Designing an antibody Fv against a polysaccharide biosynthesis domain-containing protein

The target is a polysaccharide biosynthesis domain-containing protein from Bilateria: MEGDGFVSDEARSVAFHLQAPAENYVNDPEVEFLWAMKAVEHAEVHFNLVRSVDPRTLRLTEQDDKMYSTFEASFPDFQLSPLIEDQLKSADAKEKWREWMKPLETEVADFNYATLLRIDAAGDYSENNTLIVPRLEFLVIEVARNRRGFNDGLRGKFPPTAAATA

The starting Fv, numbered sequentially along its heavy (H:) and light (L:) chains: VH: QVQLVQSGAEVKKPGSSVKVSCKASGYSLSFLVISWVRQAPGQGLEWIGGIFSLFDVANYNAKFQGRVTITVDKSTTTAYMELSSLRSEDTAVYFCARPLDFFSFVGMAVWGQGTTVTVSS VL: DIQMTQSPSSLSASVGDRVTITCKASQSKIYYLAWYQQKPGKAPKFLIYAADKLASGVPDRFSGSGSGTDFTLTISSLQPEDFATYFCQQVGNGRWTFGQGTKLEIK

The predicted pose of the binder on its target:
Amino acid sequence: MEGDGFVSDEARSVAFHLQAPAENYVNDPEVEFLWAMKAVEHAEVHFNLVRSVDPRTLRLTEQDDKMYSTFEASFPDFQLSPLIEDQLKSADAKEKWREWMKPLETEVADFNYATLLRIDAAGDYSENNTLIVPRLEFLVIEVARNRRGFNDGLRGKFPPTAAATA
Amino acid sequence: QVQLVQSGAEVKKPGSSVKVSCKASGYSLSFLVISWVRQAPGQGLEWIGGIFSLFDVANYNAKFQGRVTITVDKSTTTAYMELSSLRSEDTAVYFCARPLDFFSFVGMAVWGQGTTVTVSS
Amino acid sequence: DIQMTQSPSSLSASVGDRVTITCKASQSKIYYLAWYQQKPGKAPKFLIYAADKLASGVPDRFSGSGSGTDFTLTISSLQPEDFATYFCQQVGNGRWTFGQGTKLEIK
Repeated sequence: MEGDGFVSDEARSVAFHLQAPAENYVNDPEVEFLWAMKAVEHAEVHFNLVRSVDPRTLRLTEQDDKMYSTFEASFPDFQLSPLIEDQLKSADAKEKWREWMKPLETEVADFNYATLLRIDAAGDYSENNTLIVPRLEFLVIEVARNRRGFNDGLRGKFPPTAAATA
Repeated sequence: QVQLVQSGAEVKKPGSSVKVSCKASGYSLSFLVISWVRQAPGQGLEWIGGIFSLFDVANYNAKFQGRVTITVDKSTTTAYMELSSLRSEDTAVYFCARPLDFFSFVGMAVWGQGTTVTVSS
Repeated sequence: DIQMTQSPSSLSASVGDRVTITCKASQSKIYYLAWYQQKPGKAPKFLIYAADKLASGVPDRFSGSGSGTDFTLTISSLQPEDFATYFCQQVGNGRWTFGQGTKLEIK
């Protein structure tokens, strides 16, 4: 179910689909493995970014203001750090997020790409501190984290990886 | 101080299966990719397969496709490699290996001590 | 699959010599290339990652270079502890592949 809507073209993004619902992707473990590698690369780029600049000044998309205002209206009780998995992954939550995404799908390319999101905003990416979410959910949650100060403490923490310098 | 500790040596009959474990200890669980590599006596290194534990997605060397299953139990920080339909050519030392950290996922920076599997009639 | 061919398969050299080992990929779709050192009865030791970067604790007499399909490991002045078997390893198309190995022996 949760992977069925995430088939997308890969021509415009460094991100990729995990557990892709399309039959072609599910039946080829090598393709799924390559998609996983690309999701980790995306996470590295993001983490280097939020550690190198003042997160409160950061824009992730041209749609940040629209995403944030509609997120505040639709998800007033959403916990930004640590994330509560049921607010993202329960059947009710998935339906609500899908409805929220609909008007943004034509404005944000790669809106449904599977994306790594830190559970605790004060931590690094690690297996125990990472969830997989659609790109659009990642974007709005990280915009909200930036604007509400959850990412303020990351500068100067966690040494950057060598792969991020390319 | 990342250590990978593998299960002990095994002696198996042809046609049976072996399941080797690889447990991370003394450290945080950056199991992004766990690889299994074997080395037959006097031979080079042969990649068997690997798993992205976070995504639960495995890929295998085509030579082993259909006979090998690689899994991770995240609750115990333990990876497993099961090889079925064993034959004498599967006699080797089996290693698990992982990258140093989450973003450096392609190198095999940390290796287990190896598990000797002997297949004899 | 991407095949990795190392040259030479074996090499004799003396302490102090400069040694070069090459690794050639059958295709240019390599995501990363690494080098490993292995002594008999031991697990491989991580030596070079991303083609040209030294792993932690590796002496600076080791260096890596190359891109595309052609990669080189160089030891600028051999030491007694450097006599071992060396393997290159690629990551590409979601698969890891080792070269067949180069055995470096004392002359």

Every structure and every effect on binding here is a computational prediction, and none is measured.

1. This step looks at H:N59K with H:F103H. Predicted call: greatly reduces binding. In the starting design, H:Asn59 rests on Glu30 and Phe33 (target residues carry no prefix), while H:Phe103 lies against Ala43, Glu44, Phe47 and Tyr125. Polar histidine may suit that mostly hydrophobic patch poorly, but the variant cannot be placed reliably on the target, so the cause stays open.

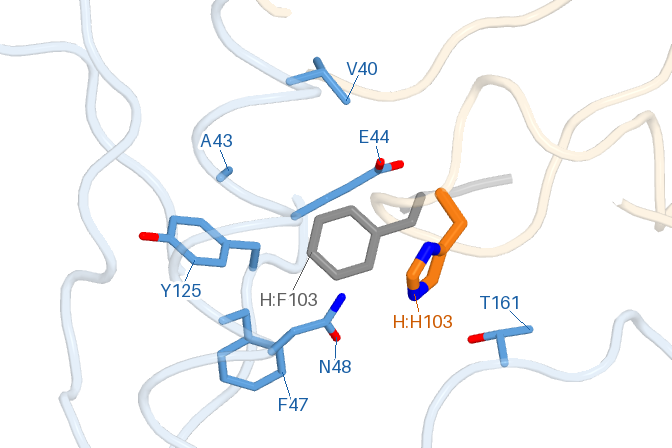
H:F103H, with the old side chain gray, the new one orange, and target residues including Ala43, Phe47 and Tyr125 blue. Each close-up shows one of several predicted models, with close polar atoms joined by dashes; the text follows the consensus of the predictions, so the two can differ.

2. With H:V33F and L:Y32K installed, the Fv is predicted to be a superior binder, and it becomes the current lead. In CDR-H1, H:Val33 only grazes the target's Phe33, whereas H:Phe33 packs against it. Position L:33's neighbor L:32 has no lasting target contact before or after. The new aromatic pairing is the likelier explanation, though the substitutions are not tested separately.

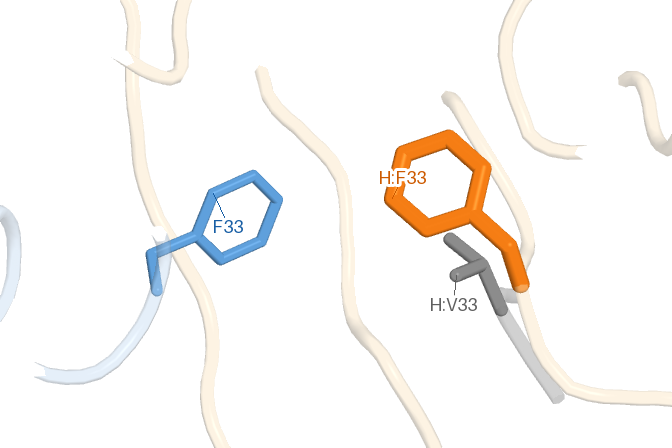
H:V33F beside the target's Phe33.

3. The affinity of the H:S30N, L:L33F variant is estimated to be higher than that of the current lead, and both substitutions carry forward. H:Ser30 sits against Ser126 and Glu127, while H:Asn30 merely brushes Glu127, and neither residue at L:33 engages the target. Elsewhere, H:Asp101 gains a hydrogen bond to Thr161. The contacts at the substituted positions do not explain the gain.

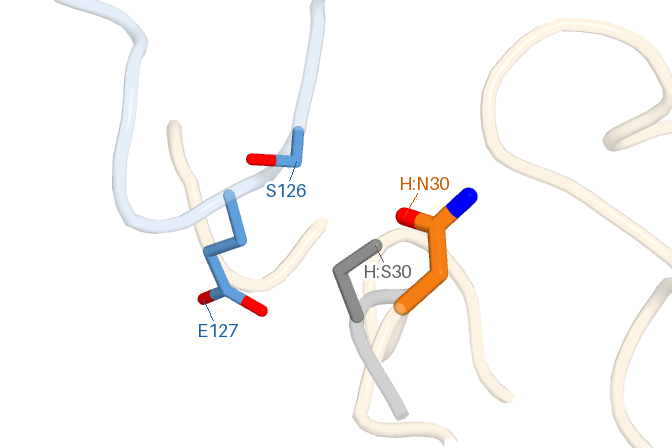
H:S30N near Ser126 and Glu127.

4. Next come H:F31S, H:V106Y and L:R95H. Predicted call: enhances binding, making this the current lead. In CDR-L3, the salt bridge from L:Arg95 to Glu30 becomes a histidine hydrogen bond. H:Ser31 gives up a faint contact with Glu127, and H:106 has no steady partner either way. Meanwhile, H:Asn30 now hydrogen-bonds to the Tyr125 backbone and meets Ser126, and H:Leu32 settles on Glu127. Removing the bulky H:Phe31 may let CDR-H1 fit this target loop more closely.

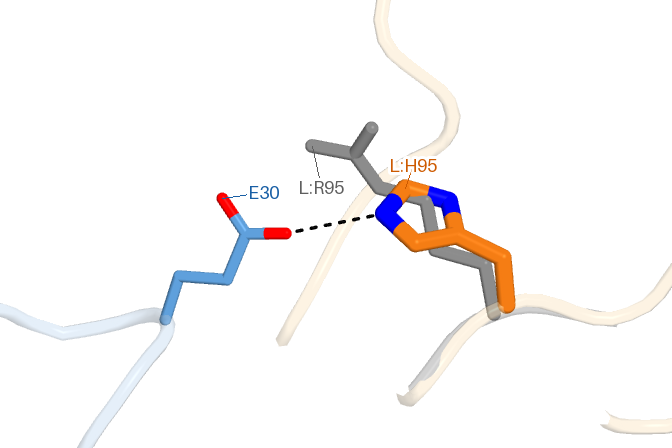
L:R95H beside Glu30.

5. With H:F33A, H:A109G and L:H95L installed, the Fv is expected to be a far inferior binder. H:Ala33 no longer reaches the target's Phe33, L:Leu95 cannot hydrogen-bond to Glu30, and H:Gly109 loses a glancing contact with Ala164. The missing aromatic ring is a plausible cause, though this step alone cannot divide the blame.

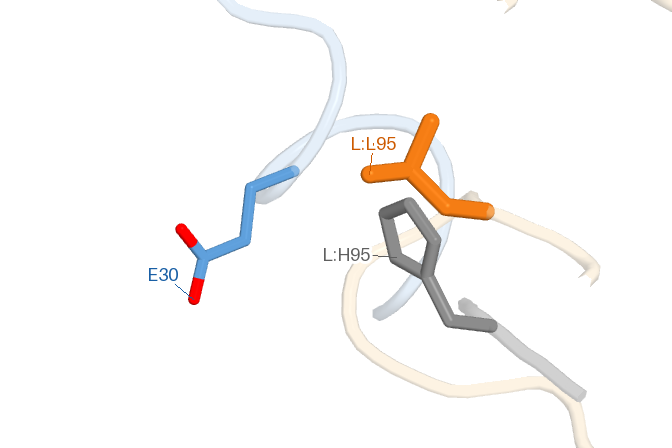
L:H95L beside Glu30.

6. The H:N30S, H:L100S, H:D101P variant's affinity is estimated to be far below the current lead's. H:Ser30 lacks the bond to the Tyr125 backbone. In CDR-H3, H:Leu100 lies on Ala164 and Thr165 and H:Asp101 on Thr161, but their replacements all but release this target tail. The pose shifts, and H:Phe102 leaves Leu116, Tyr125 and Ser126, perhaps because proline reshapes the backbone next to it.

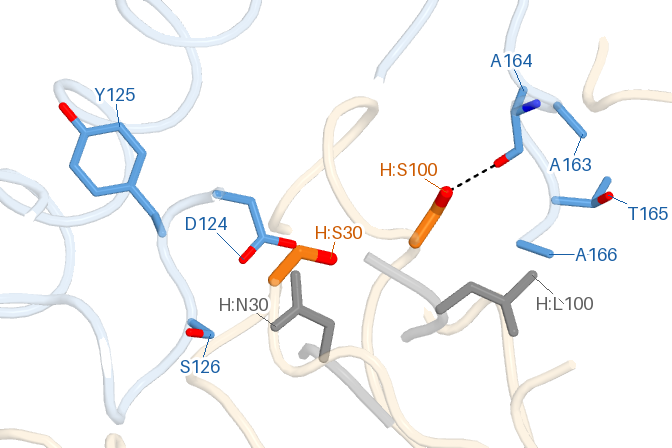
H:N30S and H:L100S with Tyr125, Ser126, Ala164 and Thr165.

7. This step pairs H:G50D with L:G94P. Predicted call: sharply reduces binding. Both glycines lie at the edge of the target's Phe33, and L:Gly94 also skims Leu34 and Met37. H:Asp50 stays by the ring, while L:Pro94 loses contact. A carboxylate beside a hydrophobic surface could be costly, as could proline's restriction of a flexible loop.

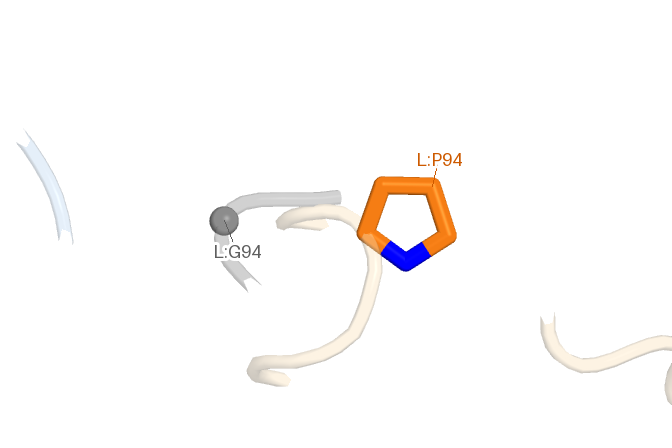
L:G94P, with the old binder laid onto the new pose and no target residue near enough to draw.

8. With H:F102N and L:S56G installed, the Fv is modelled as an inferior binder. H:Phe102 covers Leu116, Tyr125 and Ser126, whereas asparagine keeps only Tyr125, adding a hydrogen bond to its backbone. In CDR-L2, the backbone bond from L:56 moves from Ala163 to Thr165. The new polar contact apparently does not repay the loss of the ring's broad surface.

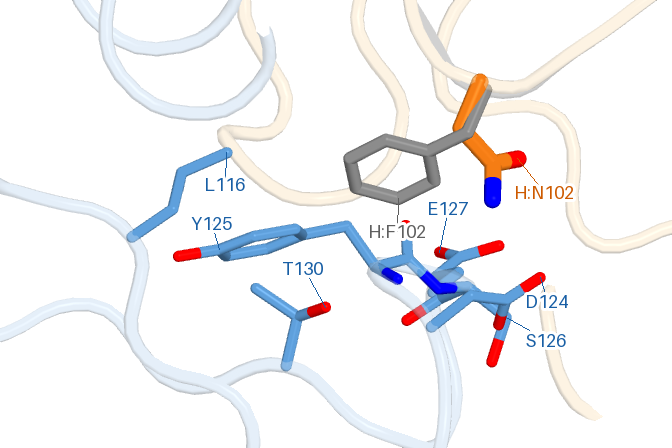
H:F102N among Leu116, Tyr125 and Ser126.

9. The H:N30F, H:F102E variant's affinity is estimated to be lower than the current lead's. H:Phe30 cannot make asparagine's bond to Tyr125 and only grazes Glu127. H:Glu102 retains Ser126 but loses Leu116 and Tyr125, and the pose shifts. A negative charge probably fits badly by a loop that already carries Asp124 and Glu127.

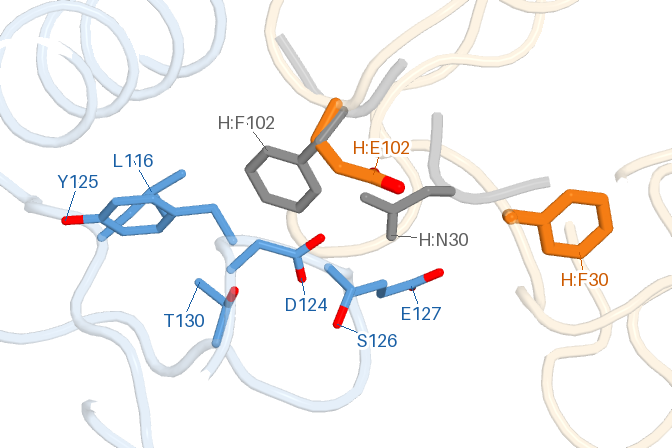
H:F102E and H:N30F near Leu116, Tyr125, Ser126 and Glu127.

10. Here the substitutions are H:D101E and H:F102L. Predicted call: reduces binding. H:Glu101 stays on Thr161 and adds a hydrogen bond to its backbone. H:Leu102 touches Val40 and Tyr125 but misses Leu116 and Ser126. Polar, charged and aliphatic replacements of H:Phe102 all accompany predicted losses, which suggests the ring matters, although each comes with another substitution.

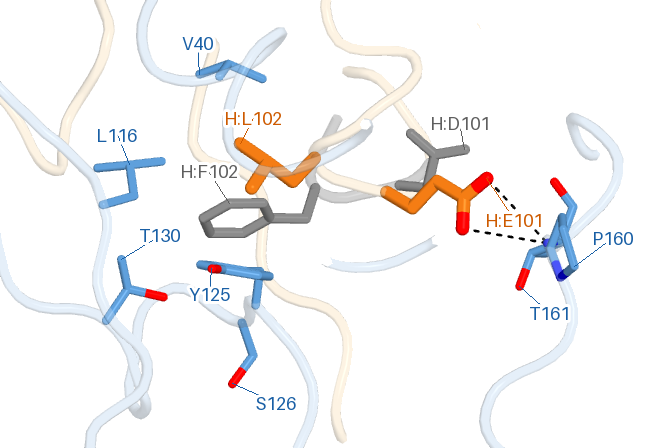
H:F102L and H:D101E with Val40, Leu116, Tyr125 and Thr161.

11. With H:F55L, H:F105I and L:Y49E installed, the Fv is predicted to be a much poorer binder. H:Leu55 keeps Ala36 and Ile132 but loses Ala39 and Leu116. H:Ile105 holds Met37 and Val40 but not Glu41, and the framework's L:Glu49 drops tyrosine's contact with Ala163. Each smaller side chain covers less of the target, and new contacts from H:Tyr106 to Met37 and Glu41 seem unable to compensate.

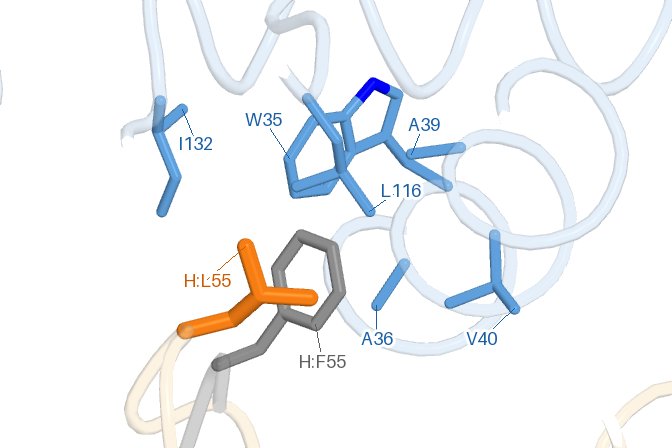
H:F55L among Ala36, Ala39, Leu116 and Ile132.

12. The H:I34V, L:I30G, L:H95L variant's affinity is estimated to be close to that of the current lead, which stays in place. Neither H:34 nor L:30 has a steady target contact before or after. L:Leu95 again loses the hydrogen bond to Glu30, so that bond looks dispensable, though a new one from H:Tyr106 to Glu41 may offset it.

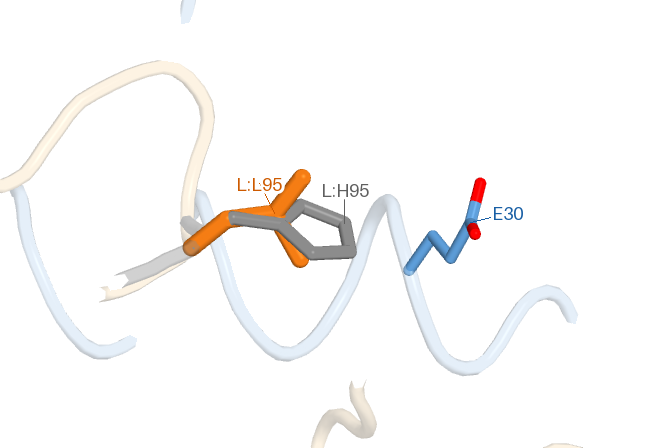
L:H95L with the target's Glu30.

13. This step looks at H:A109G with L:Y31K. Predicted call: leaves binding about the same, and neither is kept. L:Tyr31 packs against and hydrogen-bonds to Glu41. Lysine forms a salt bridge there instead but also approaches Lys38, so attraction and repulsion may cancel. H:Gly109 loses only its brush with Ala164. With H:A109G and L:H95L both appearing tolerable, H:F33A becomes the main suspect in step 5.

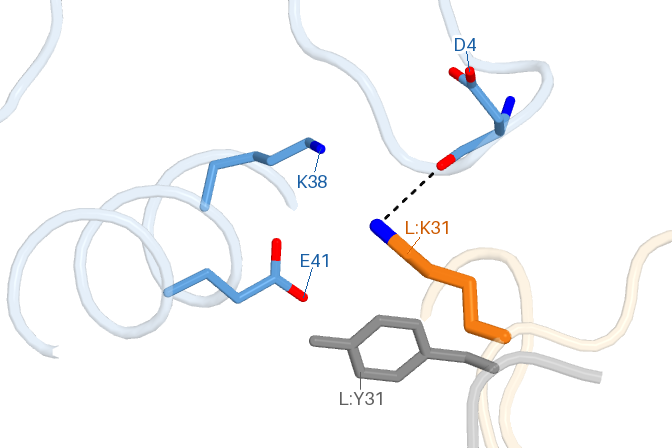
L:Y31K near Asp4, Lys38 and Glu41.

14. With H:F33V and H:A58F installed, the Fv is expected to be a far weaker binder. Restoring valine reduces the packing on the target's Phe33 to a light touch. H:Ala58 skims Pro29 and Phe33, and the larger H:Phe58 skims only Pro29. Its bulk may contribute, but the result agrees with steps 2 and 5 in favoring a ring at H:33.

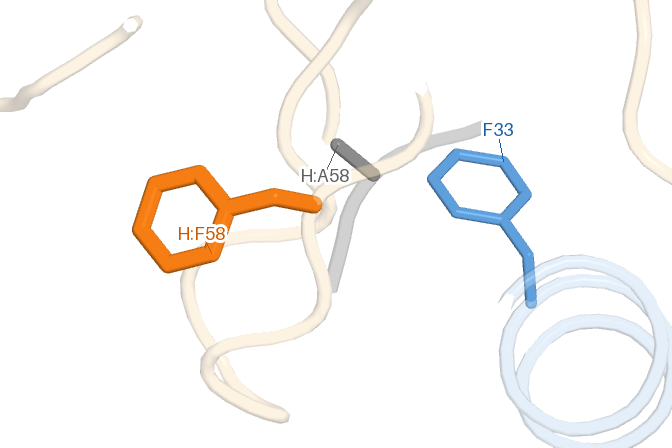
H:A58F near the target's Phe33.

15. The H:N59A, L:A55V, L:W96R variant's affinity is estimated to be far lower than the current lead's. H:Ala59 preserves asparagine's contact with Phe33, and L:Val55 loses only a marginal one with Ala163. L:Trp96, however, lies against the target's Phe33, and arginine finds no stable partner. Trading that indole for a charge is probably the main cost.

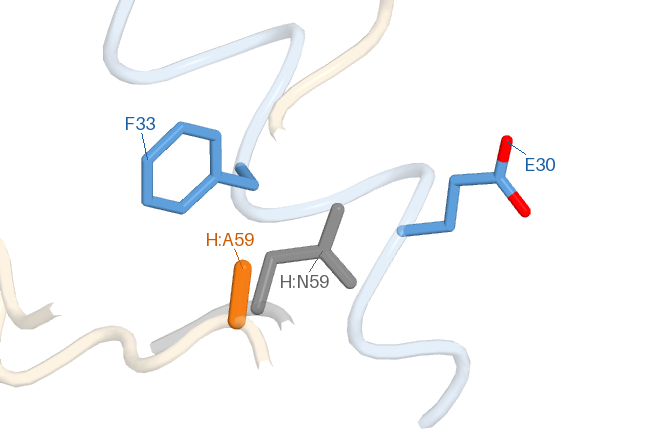
H:N59A with the target's Glu30 and Phe33.

16. Next are H:L54W and H:F55M, neighbors in CDR-H2. Predicted call: greatly reduces binding. H:Leu54 contacts Glu127, Thr130 and Ile132, while tryptophan lies on Leu116 and Ile132. H:Met55 keeps Ala36 but loses Ala39, Leu116 and Ile132. The hydrogen bonds to Glu127 from H:Ser53 and the H:54 backbone also disappear. Both replacements are hydrophobic, so shape seems to matter here too.

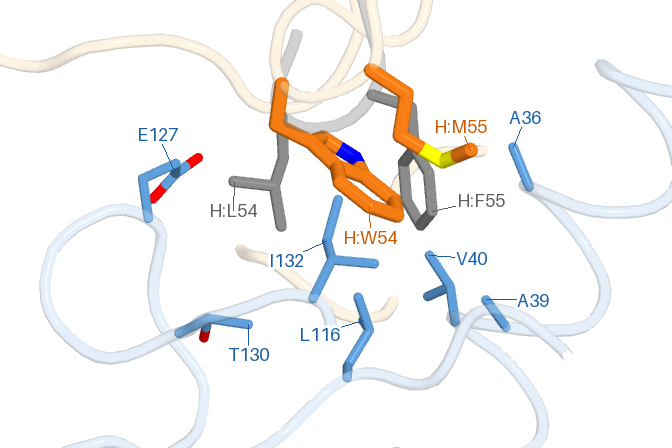
H:L54W and H:F55M among Ala36, Leu116, Glu127 and Ile132.

17. With H:L32Y, H:A58V and H:F103L installed, the Fv is predicted to be a far inferior binder. H:Tyr32 keeps Glu127, adds Leu116, and hydrogen-bonds to Thr130 and the Tyr125 backbone, while H:Asn30 loses its hold on Tyr125 and Ser126. H:Leu103 retains phenylalanine's partners except Val40, and H:Val58 skims Pro29 and Phe33 as alanine does. The tyrosine may displace H:Asn30, or leucine may fill its patch poorly, but the contacts do not clearly explain so large a drop.

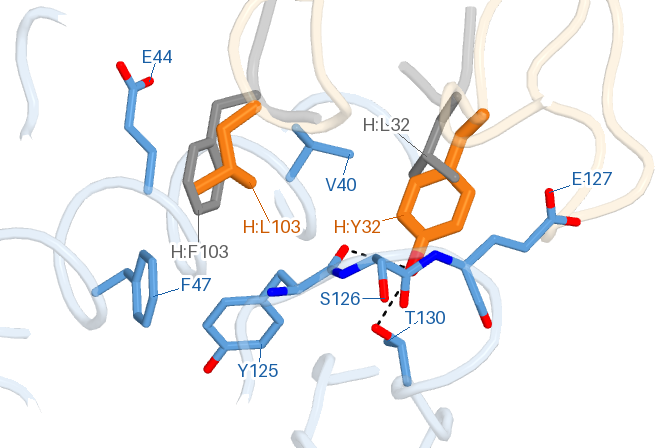
H:F103L and H:L32Y with Val40, Phe47, Tyr125, Glu127 and Thr130.

The best design overall comes from step 4 and is predicted to bind far better than the start, with a confidently modelled interface. It carries H:S30N, H:F31S, H:V33F, H:V106Y, L:Y32K, L:L33F and L:R95H.

Its sequence is: VH: QVQLVQSGAEVKKPGSSVKVSCKASGYSLNSLFISWVRQAPGQGLEWIGGIFSLFDVANYNAKFQGRVTITVDKSTTTAYMELSSLRSEDTAVYFCARPLDFFSFYGMAVWGQGTTVTVSS VL: DIQMTQSPSSLSASVGDRVTITCKASQSKIYKFAWYQQKPGKAPKFLIYAADKLASGVPDRFSGSGSGTDFTLTISSLQPEDFATYFCQQVGNGHWTFGQGTKLEIK

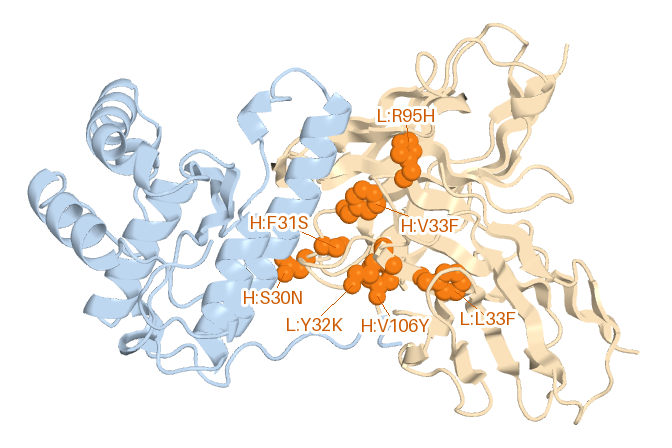
The final complex, with the target pale blue, the binder pale orange, and side chains that differ from the start as orange spheres.

Against this target, the predictions favor aromatic side chains along the helical face from Phe33 to Phe47. H:Phe33, H:Phe52 and L:Trp96 surround the target's Phe33, H:Phe105 covers Met37 and Val40, and H:Phe103 reaches from Val40 to Phe47 and Tyr125. Alongside them, H:Phe55 spans Ala36, Leu116 and Ile132, and H:Phe102 covers Leu116 and Tyr125.

At the Tyr125 to Glu127 loop, the predictions favor compact hydrogen-bonding residues, H:Asn30 and H:Ser53, with leucine at H:54. The light chain's polar contacts with Glu30 and Glu41 look more forgiving. Since every step combines substitutions, these preferences are inferences. They argue against shrinking or charging the interface rings, replacing the glycines near the target's Phe33, and assuming that an added hydrogen bond makes up for lost packing.